Q: What chemical problem does this site on a bacterial DUF1257 domain-containing protein pose?

A: It offers a strand edge, whose backbone needs hydrogen-bond partners, beside a helix bearing both nonpolar and polar side chains. A binder has to displace water from this mixed surface without leaving buried polar groups unsatisfied. All structures and binding effects here are computed estimates that would need confirming by experiment.

Q: The target sequence is: MSHISRLKTRFVEKRYLLEALRDLGYEPEEGDLEIHSVRGKRTAVEIRIQPPLSYPIGFRKVKGAYEIVADWFGVMGVRPREFKQQLAQRYAYHAARDQLEAQGFTLVEETNEAGQIHLLLRRIG

The starting minibinder, 87 residues long, is: DDNVKVTAKVTLSKVDGKYFLTIILGYKVNKDQLILELVDEIPTEKKAKRLKKKLEKYFEKNVNKRTKFMLLDFDEVTKNVKEILNQ

Co-folded model of the target and the binder:
Amino acid sequence: MSHISRLKTRFVEKRYLLEALRDLGYEPEEGDLEIHSVRGKRTAVEIRIQPPLSYPIGFRKVKGAYEIVADWFGVMGVRPREFKQQLAQRYAYHAARDQLEAQGFTLVEETNEAGQIHLLLRRIG
Amino acid sequence: DDNVKVTAKVTLSKVDGKYFLTIILGYKVNKDQLILELVDEIPTEKKAKRLKKKLEKYFEKNVNKRTKFMLLDFDEVTKNVKEILNQ
Repeated sequence: MSHISRLKTRFVEKRYLLEALRDLGYEPEEGDLEIHSVRGKRTAVEIRIQPPLSYPIGFRKVKGAYEIVADWFGVMGVRPREFKQQLAQRYAYHAARDQLEAQGFTLVEETNEAGQIHLLLRRIG
Repeated sequence: DDNVKVTAKVTLSKVDGKYFLTIILGYKVNKDQLILELVDEIPTEKKAKRLKKKLEKYFEKNVNKRTKFMLLDFDEVTKNVKEILNQ
């Protein structure tokens, strides 16, 4: 039976989540939004994406971290576990870069080949 | 979550009288991988050795003996490495 489910995450910072979603090819919307299930049930979300030819995926912050909210029976072309894992990798990329660059590290080299990303960051002095 | 692996190692090198810690953090999710290679110049040999030992202890306890990782464990490892390097 289709229903809206929630996947817990450790995504705390909205900015890194938004950049991660953009990296995966989505155009996230922010606001007082909602998503709907195949059966027409609705729930409030703060961030919403629209996969092609699919029901929406939303994000809502609960107790300091985002939950992924969707009716996965209606979501096409996106597997929940795989999506969460890909999103976490992109989130980690942006969180790591931003925090390390704020501490004086400079990105020296980035290579990206078929899902293998290597970042070289250097801090002198 | 399934198929998440985090790896970590640190080495100390001396080049032209300067000391560097190289930290390699790997984050693998299924077939996708993110590697952070951090090269940090440390002012003295004493500090470089001290920080290296702190990083090795952290990695041994929280990464190298661990057999299961959660999503975002890499973010937590990265934050702890940063905090140690700033001590």

How do they fit together?

A: The binder's third strand pairs with target residues G115 to R123, while its second helix lies against the target's helical face. Each mutant is compared with the parent sequence, meaning the best design so far. Substitutions are always in the binder, and the partners they touch are in the target.

Q: What does L34M/L36T do?

A: In the pairing strand, L34 rests against target Y93 and I117, and L36 against L119. The mutant is predicted to bind worse. Methionine keeps its partners and adds A92, but threonine only grazes L100, L119 and L121, so it may be too short and polar for that patch.

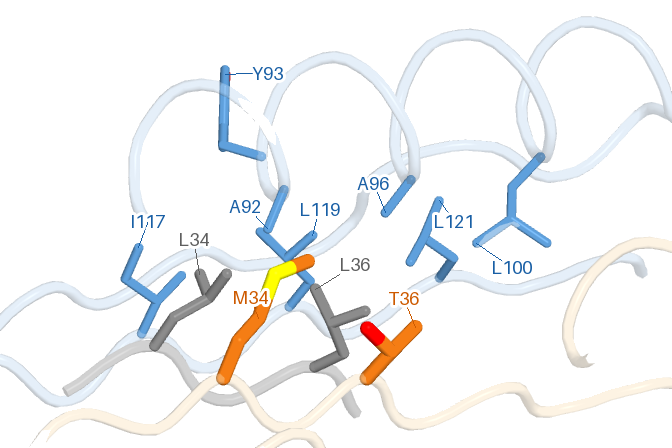
L34M/L36T near target Y93, I117 and L119, with old side chains gray, new ones orange and target residues blue. Throughout, dashed lines are the polar contacts of just the one model drawn; some don't hold up in repeat predictions, and the text doesn't count them.

Q: How about D32N/M70D?

A: Strand residue D32 brushes target Q86, Q89, G115 and Q116, while loop residue M70 just reaches R10. The result is a predicted gain, and this becomes the parent sequence. Asparagine settles against Q89, and aspartate forms a salt bridge with R10. Charge pairing is a plausible reason, though either substitution could contribute.

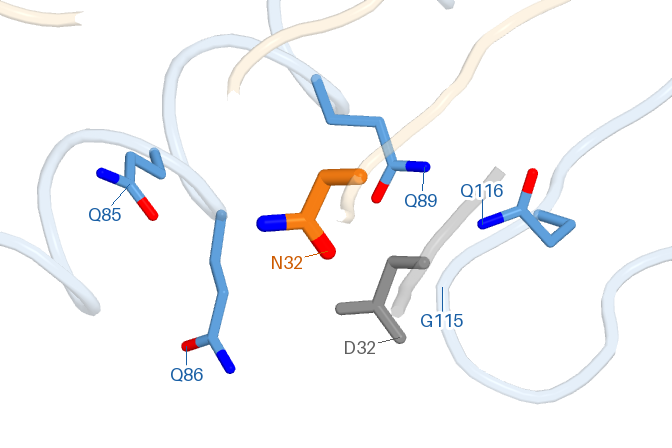
D32N beside target Q86, Q89, G115 and Q116.

Q: What happens with L34E/D70Y?

A: L34 now sits among target A92, Y93, I117 and L119, and D70 pairs with R10. The predicted loss is large. Glutamate keeps I117 but otherwise turns to Q89 and R90, while tyrosine touches R10 without a salt bridge. The new polar contacts probably cannot repay the lost packing and charge pair.

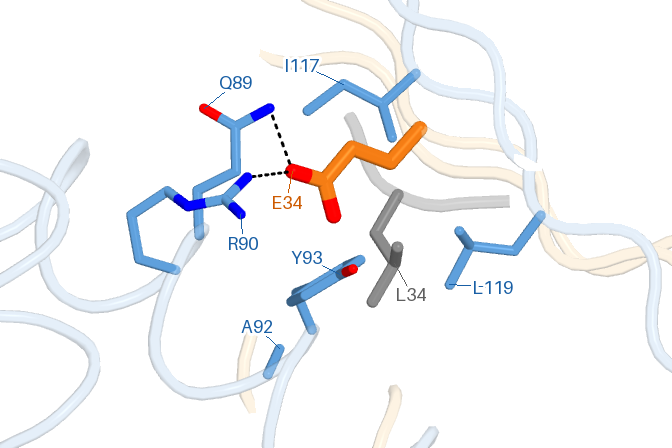
L34E among target Q89, R90, Y93 and I117.

Q: And E37L/L71W?

A: Strand residue E37 hydrogen-bonds to target H118 and touches L120; L71, in the second helix, nestles among R10, F11, Y91 and A92. This mutant is a much poorer predicted binder. Leucine keeps the strand pairing but drops the H118 bond, and tryptophan contacts only A88. The ring may be too bulky for that niche, although this pair cannot separate the effects.

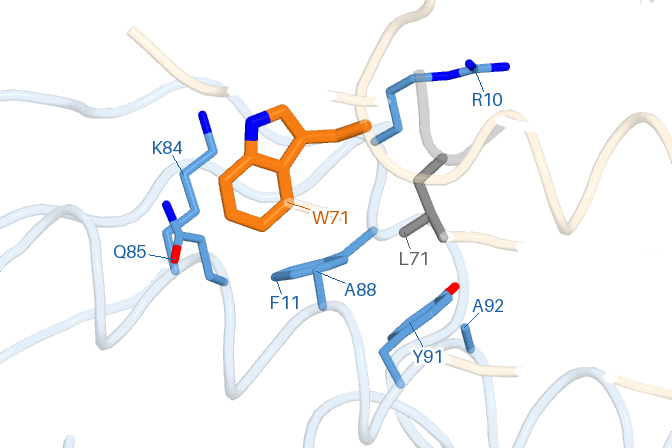
L71W with target R10, F11, A88, Y91 and A92.

Q: How does V29S/L34H fare?

A: V29, in the second strand, leans on target Q85, and L34 covers the nonpolar patch around Y93. The pair is predicted to bind far worse. Serine has no lasting contact, while histidine keeps I117 and hydrogen-bonds to Q89 but leaves A92, Y93 and L119. Lost hydrophobic packing is the likely cost.

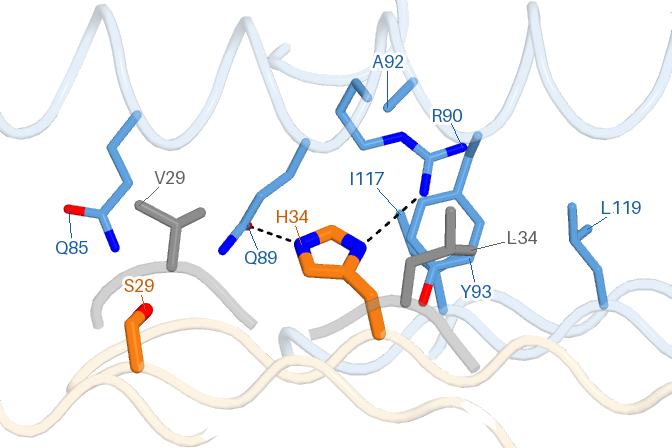
V29S/L34H near target Q85, Q89, Y93 and I117.

Q: What about Q33T/L85N?

A: Q33 bonds through its backbone to target Q89, G115 and I117, and L85, late in the second helix, touches F105. A predicted loss follows. Threonine preserves those bonds and adds Q116, but asparagine lets go of F105. Binder Y27, L34 and L71 also shed nonpolar contacts, which may explain the loss without showing which substitution causes it.

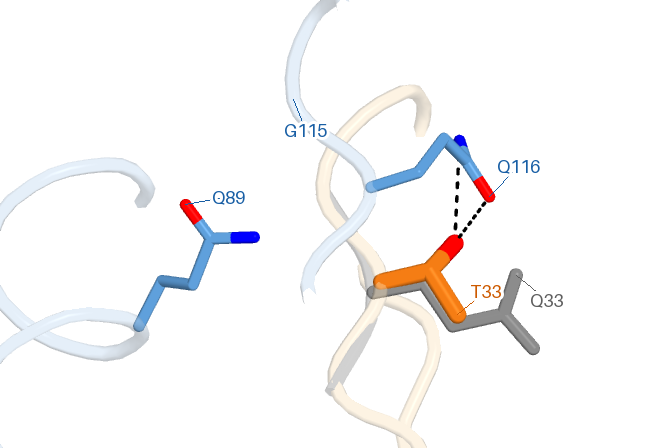
Q33T beside target Q89, G115 and Q116.

Q: What comes of D40T/L71M?

A: Strand residue D40 touches target F105 and forms a salt bridge with R123, while L71 occupies its niche by F11. The mutant is a poorer predicted binder. Threonine keeps F105 but offers R123 only a hydrogen bond, and methionine keeps R10, F11 and Y91 but misses A92. Weaker charge pairing and a looser fit could both matter.

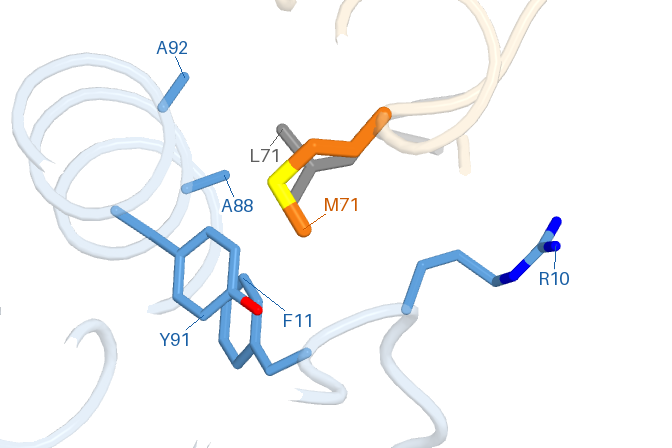
L71M among target R10, F11, Y91 and A92.

Q: And D2E/E41L?

A: Near the binder's N-terminus, D2 forms a salt bridge with target K84 and a hydrogen bond with Q85. E41, ending the pairing strand, meets R123, I124 and G125. Predicted binding is about the same. Glutamate rests on Q85, and leucine loses the G125 bond but retains the R123 backbone pairing and I124 contact. The lost polar contacts may be worth little at these edges.

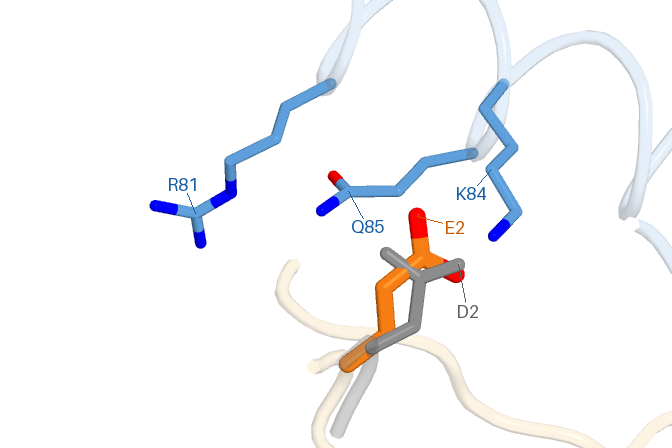
D2E near target R81, K84 and Q85.

Q: What does L34Y/N86Y do?

A: L34 lies between the target's helix and strand, and N86, in the second helix, hydrogen-bonds to target Q103 and R123. This brings a large predicted loss. Binder Y34 bonds to the backbone of A92 but loses Y93, while Y86 still engages Q103 and R123. Binder Y27 and N30 also lose contacts. Every mutant replacing L34 has been a predicted loss, suggesting that leucine's shape suits this patch, though each carries a second substitution.

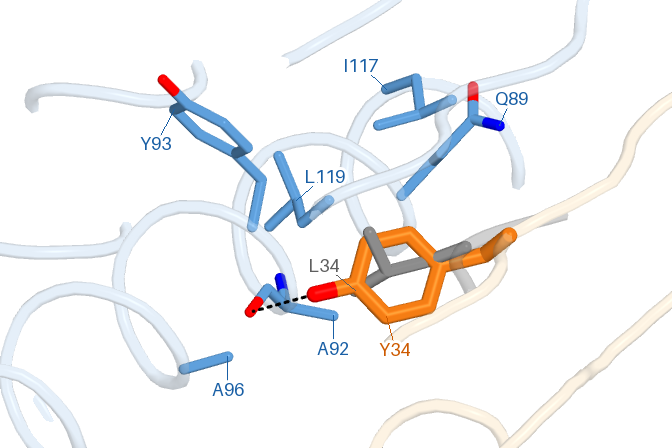
L34Y with target A92, Y93, I117 and L119.

Q: How about D2K/E41D?

A: D2 engages target K84 and Q85, and E41 lies along R123 to G125. There is no clear predicted gain or loss. Lysine finds no stable partner, while aspartate keeps the backbone pairing and trades the G125 bond for a salt bridge with R122. The changes may cancel, or both positions may simply be tolerant.

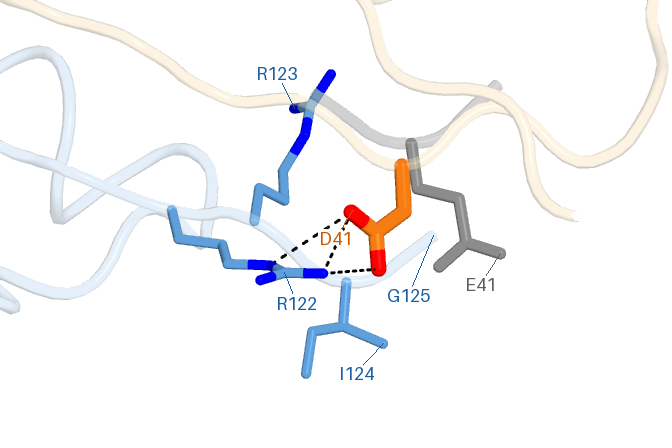
E41D beside target R122, R123, I124 and G125.

Q: What happens with N30G/Q33S?

A: Loop residue N30 touches and hydrogen-bonds to target Q85, and Q33 makes backbone bonds to Q89, G115 and I117. The mutant is predicted to bind better and becomes the parent sequence, retaining D32N/M70D. Serine keeps the same bonds and glycine scarcely reaches Q85, so the contacts do not explain the gain. Glycine might ease the turn into the pairing strand.

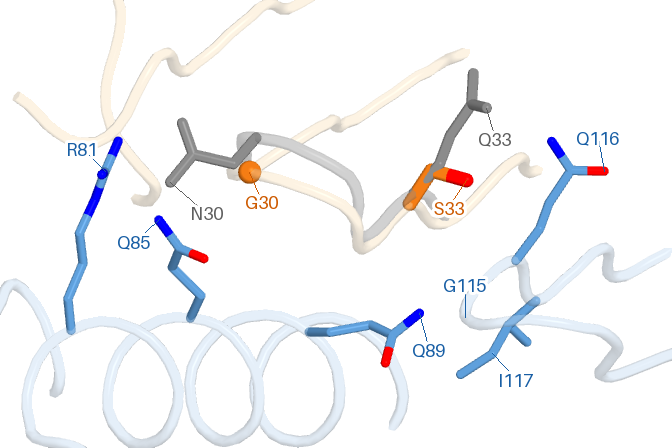
N30G/Q33S near target Q85, Q89, G115 and I117.

Q: And D2N/E41L?

A: In this parent sequence D2 only skims target R81, while E41 still meets R123, I124 and G125. Predicted binding is essentially unchanged. Asparagine makes no regular contact, and leucine holds R123 and I124 without the G125 bond. Position 41 seems to work mainly through its backbone.

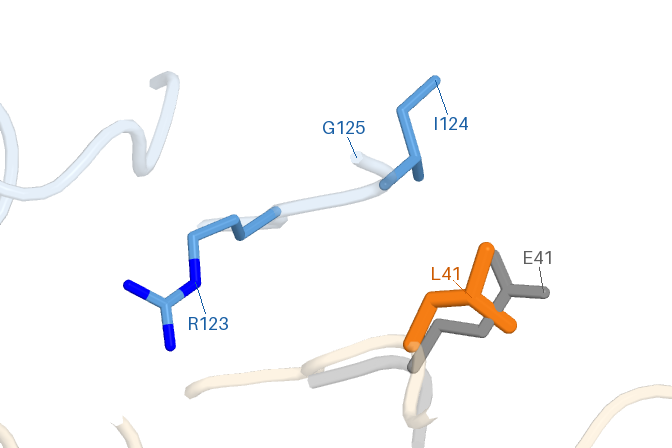
E41L alongside target R123, I124 and G125.

Q: How does L38Y/D70Q fare?

A: Strand residue L38 fits among target L100, F105 and L121, and D70 pairs with R10. It is a far poorer predicted binder. The binder docks differently, with tyrosine against R123 and G125 and glutamine disengaged. An oversized ring, the missing salt bridge or both could undermine the original arrangement.

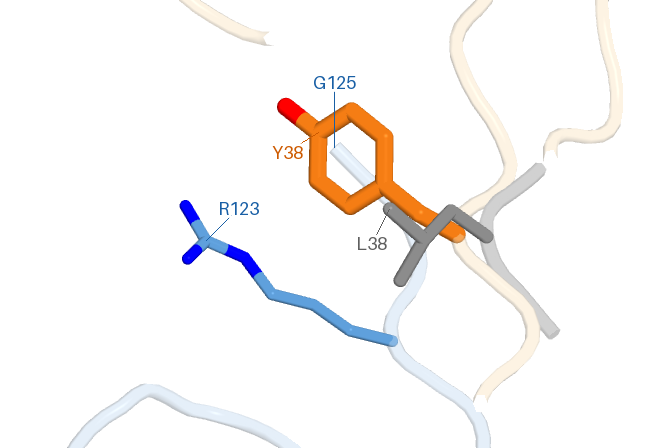
L38Y near target R123 and G125, with the old binder laid onto the new pose.

Q: What about L36W/L72Y?

A: L36 touches target A96 and L119, and L72, in the second helix, touches R10. Together the substitutions give a predicted loss. Tryptophan extends to Y93, R97, L100 and L121, and tyrosine adds T9 and F11, yet binder L34 loses A92 and L119. The extra bulk may gain surface at the expense of a neighbor's fit.

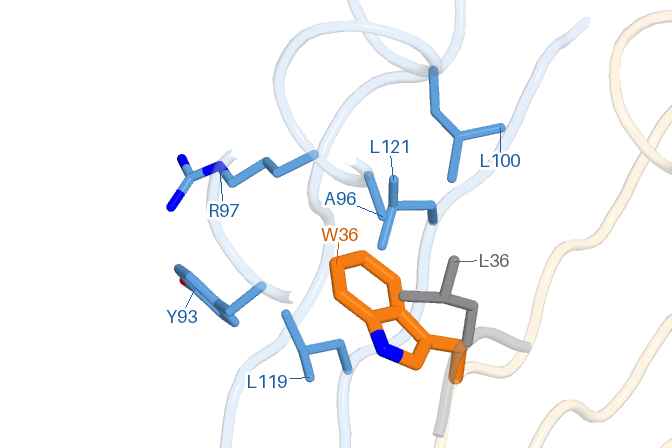
L36W among target Y93, A96, R97, L100 and L119.

Q: What comes of D2W/F20L?

A: D2 has only a glancing contact with target R81, as does second-strand residue F20 with I124. The mutant is predicted to bind about as well as the parent sequence. Tryptophan spreads over target L7, T9, F11, K84 and A88, while leucine has no steady partner. Binder L71 loses F11 and Y27 loses A88, so the new packing may merely replace the old.

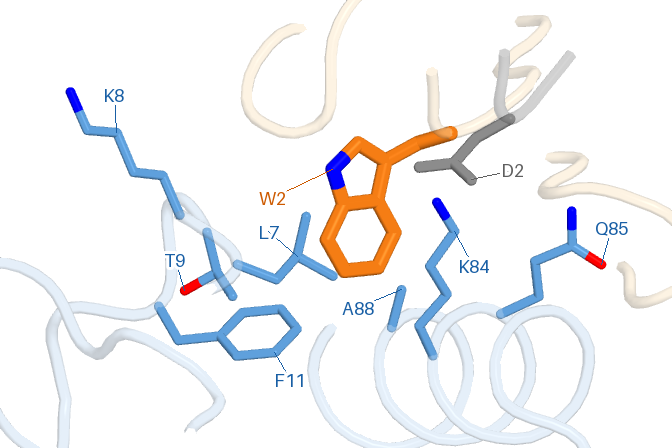
D2W with target L7, T9, F11, K84 and A88.

Q: And E37L/L85T?

A: E37 hydrogen-bonds to target H118, and L85 now only brushes F105 and R123. Predicted binding holds level. Leucine keeps the backbone pairing and L120 contact, and threonine hydrogen-bonds to R123. The H118 bond therefore looks dispensable, which points toward L71W as the likelier problem in E37L/L71W.

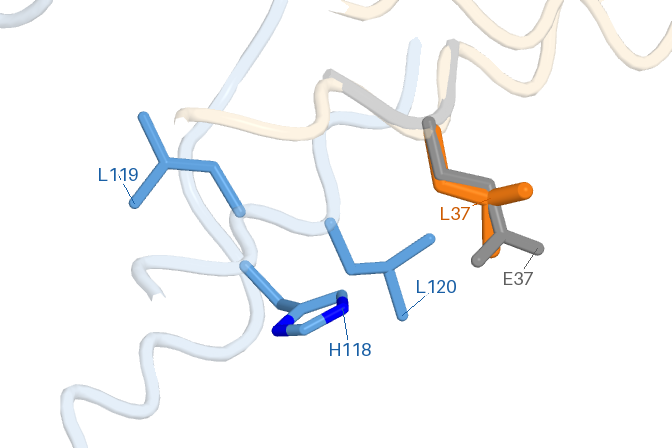
E37L beside target H118, L119 and L120.

Q: What does N32L/L85D do?

A: N32 rests against target Q89, and L85 lies at the fringe of F105 and R123. The mutant is predicted to bind much worse. The binder shifts, its new leucine takes up A92, I117 and L119, and aspartate has no lasting contact. Binder L32 may compete for the patch used by L34, which loses Y93, though the aspartate could also contribute.

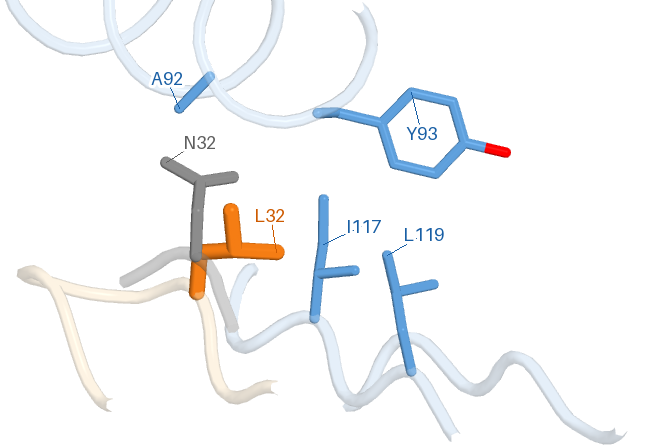
N32L near target A92, Y93, I117 and L119, with the old binder laid onto the new pose.

Q: How about V6I/T78I?

A: V6, in the first strand, has no regular target partner, while T78, in the second helix, touches target L100. Neither a predicted gain nor a loss emerges. Binder I6 stays out of contact, and I78 adds A96 and Q99. Meanwhile binder L71 moves from R10 and Y91 toward T9, K84 and A88, possibly offsetting the added packing.

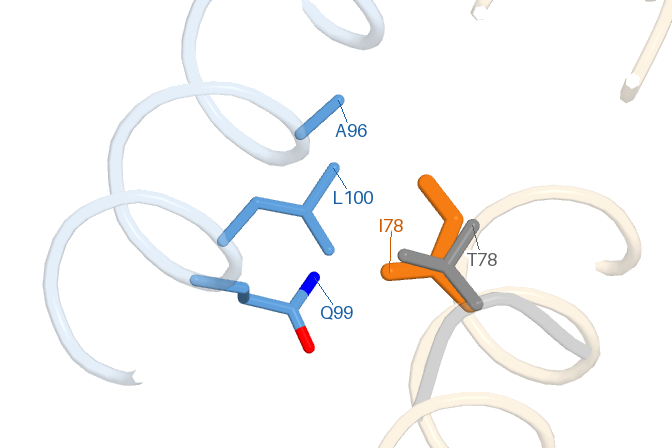
T78I with target A96, Q99 and L100.

Q: What happens with E37K/K82L?

A: E37 contacts target H118 and L120, and K82, in the second helix, leans on Q103. The mutant is a comparable predicted binder. Lysine loses the H118 bond but preserves the strand pairing and L120 contact, again suggesting a tolerant position. Leucine reaches Q99, L100, Q103 and F105, and the contacts do not explain why that brings no gain.

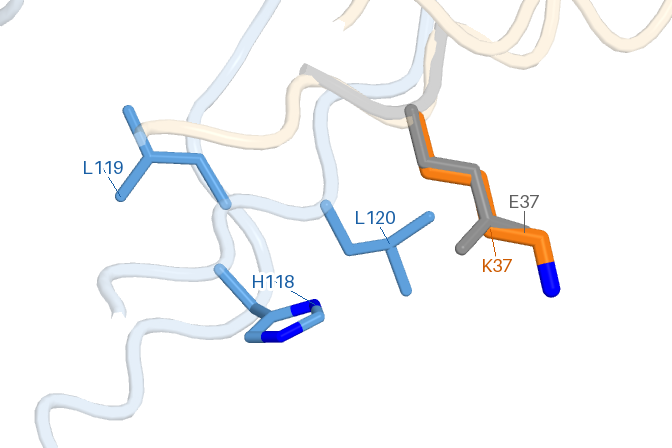
E37K alongside target H118, L119 and L120.

Q: Which sequence ranks highest overall?

A: The one carrying N30G/D32N/Q33S/M70D, a far better predicted binder than the start, with a confidently modelled interface. Its sequence is: DDNVKVTAKVTLSKVDGKYFLTIILGYKVGKNSLILELVDEIPTEKKAKRLKKKLEKYFEKNVNKRTKFDLLDFDEVTKNVKEILNQ

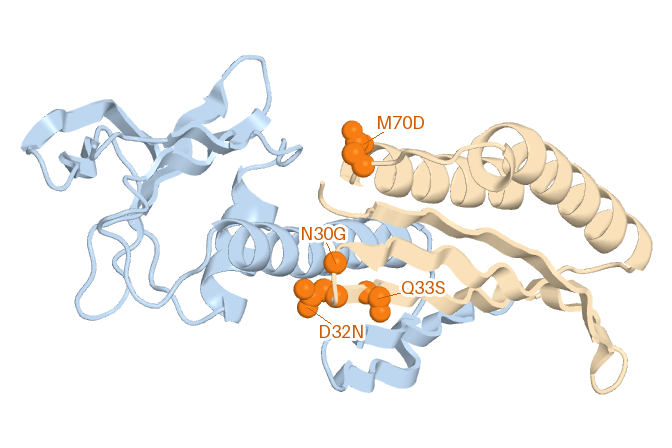
The whole final complex, with the target pale blue, the binder pale orange and N30G/D32N/Q33S/M70D as orange spheres.

Q: What does this target want from a binder?

A: The predictions favor a strand, binder positions 33 to 41, whose backbone pairs with target G115 to R123. Its L34, L36 and L38 cover the nonpolar surface between the target's strand and helix, while binder L71 fills the niche by target F11, Y91 and A92. Leucine appears to suit all four places, although paired substitutions make each assignment an inference.

Around that core, the predictions favor aspartates at binder positions 70 and 40, facing target R10 and R123, and glycine at 30 with small, neutral polar residues at 32 and 33. Binder positions 2, 37 and 41 accept varied side chains, and extra nonpolar contact at 78 or 82 brings no evident predicted gain.

They argue against polar or bulky aromatic replacements for the core leucines, against giving up the arginine salt bridges, and against a hydrophobic residue at 32 that could pull the binder out of place. Added contact counts for little when it disturbs the fit of the leucines.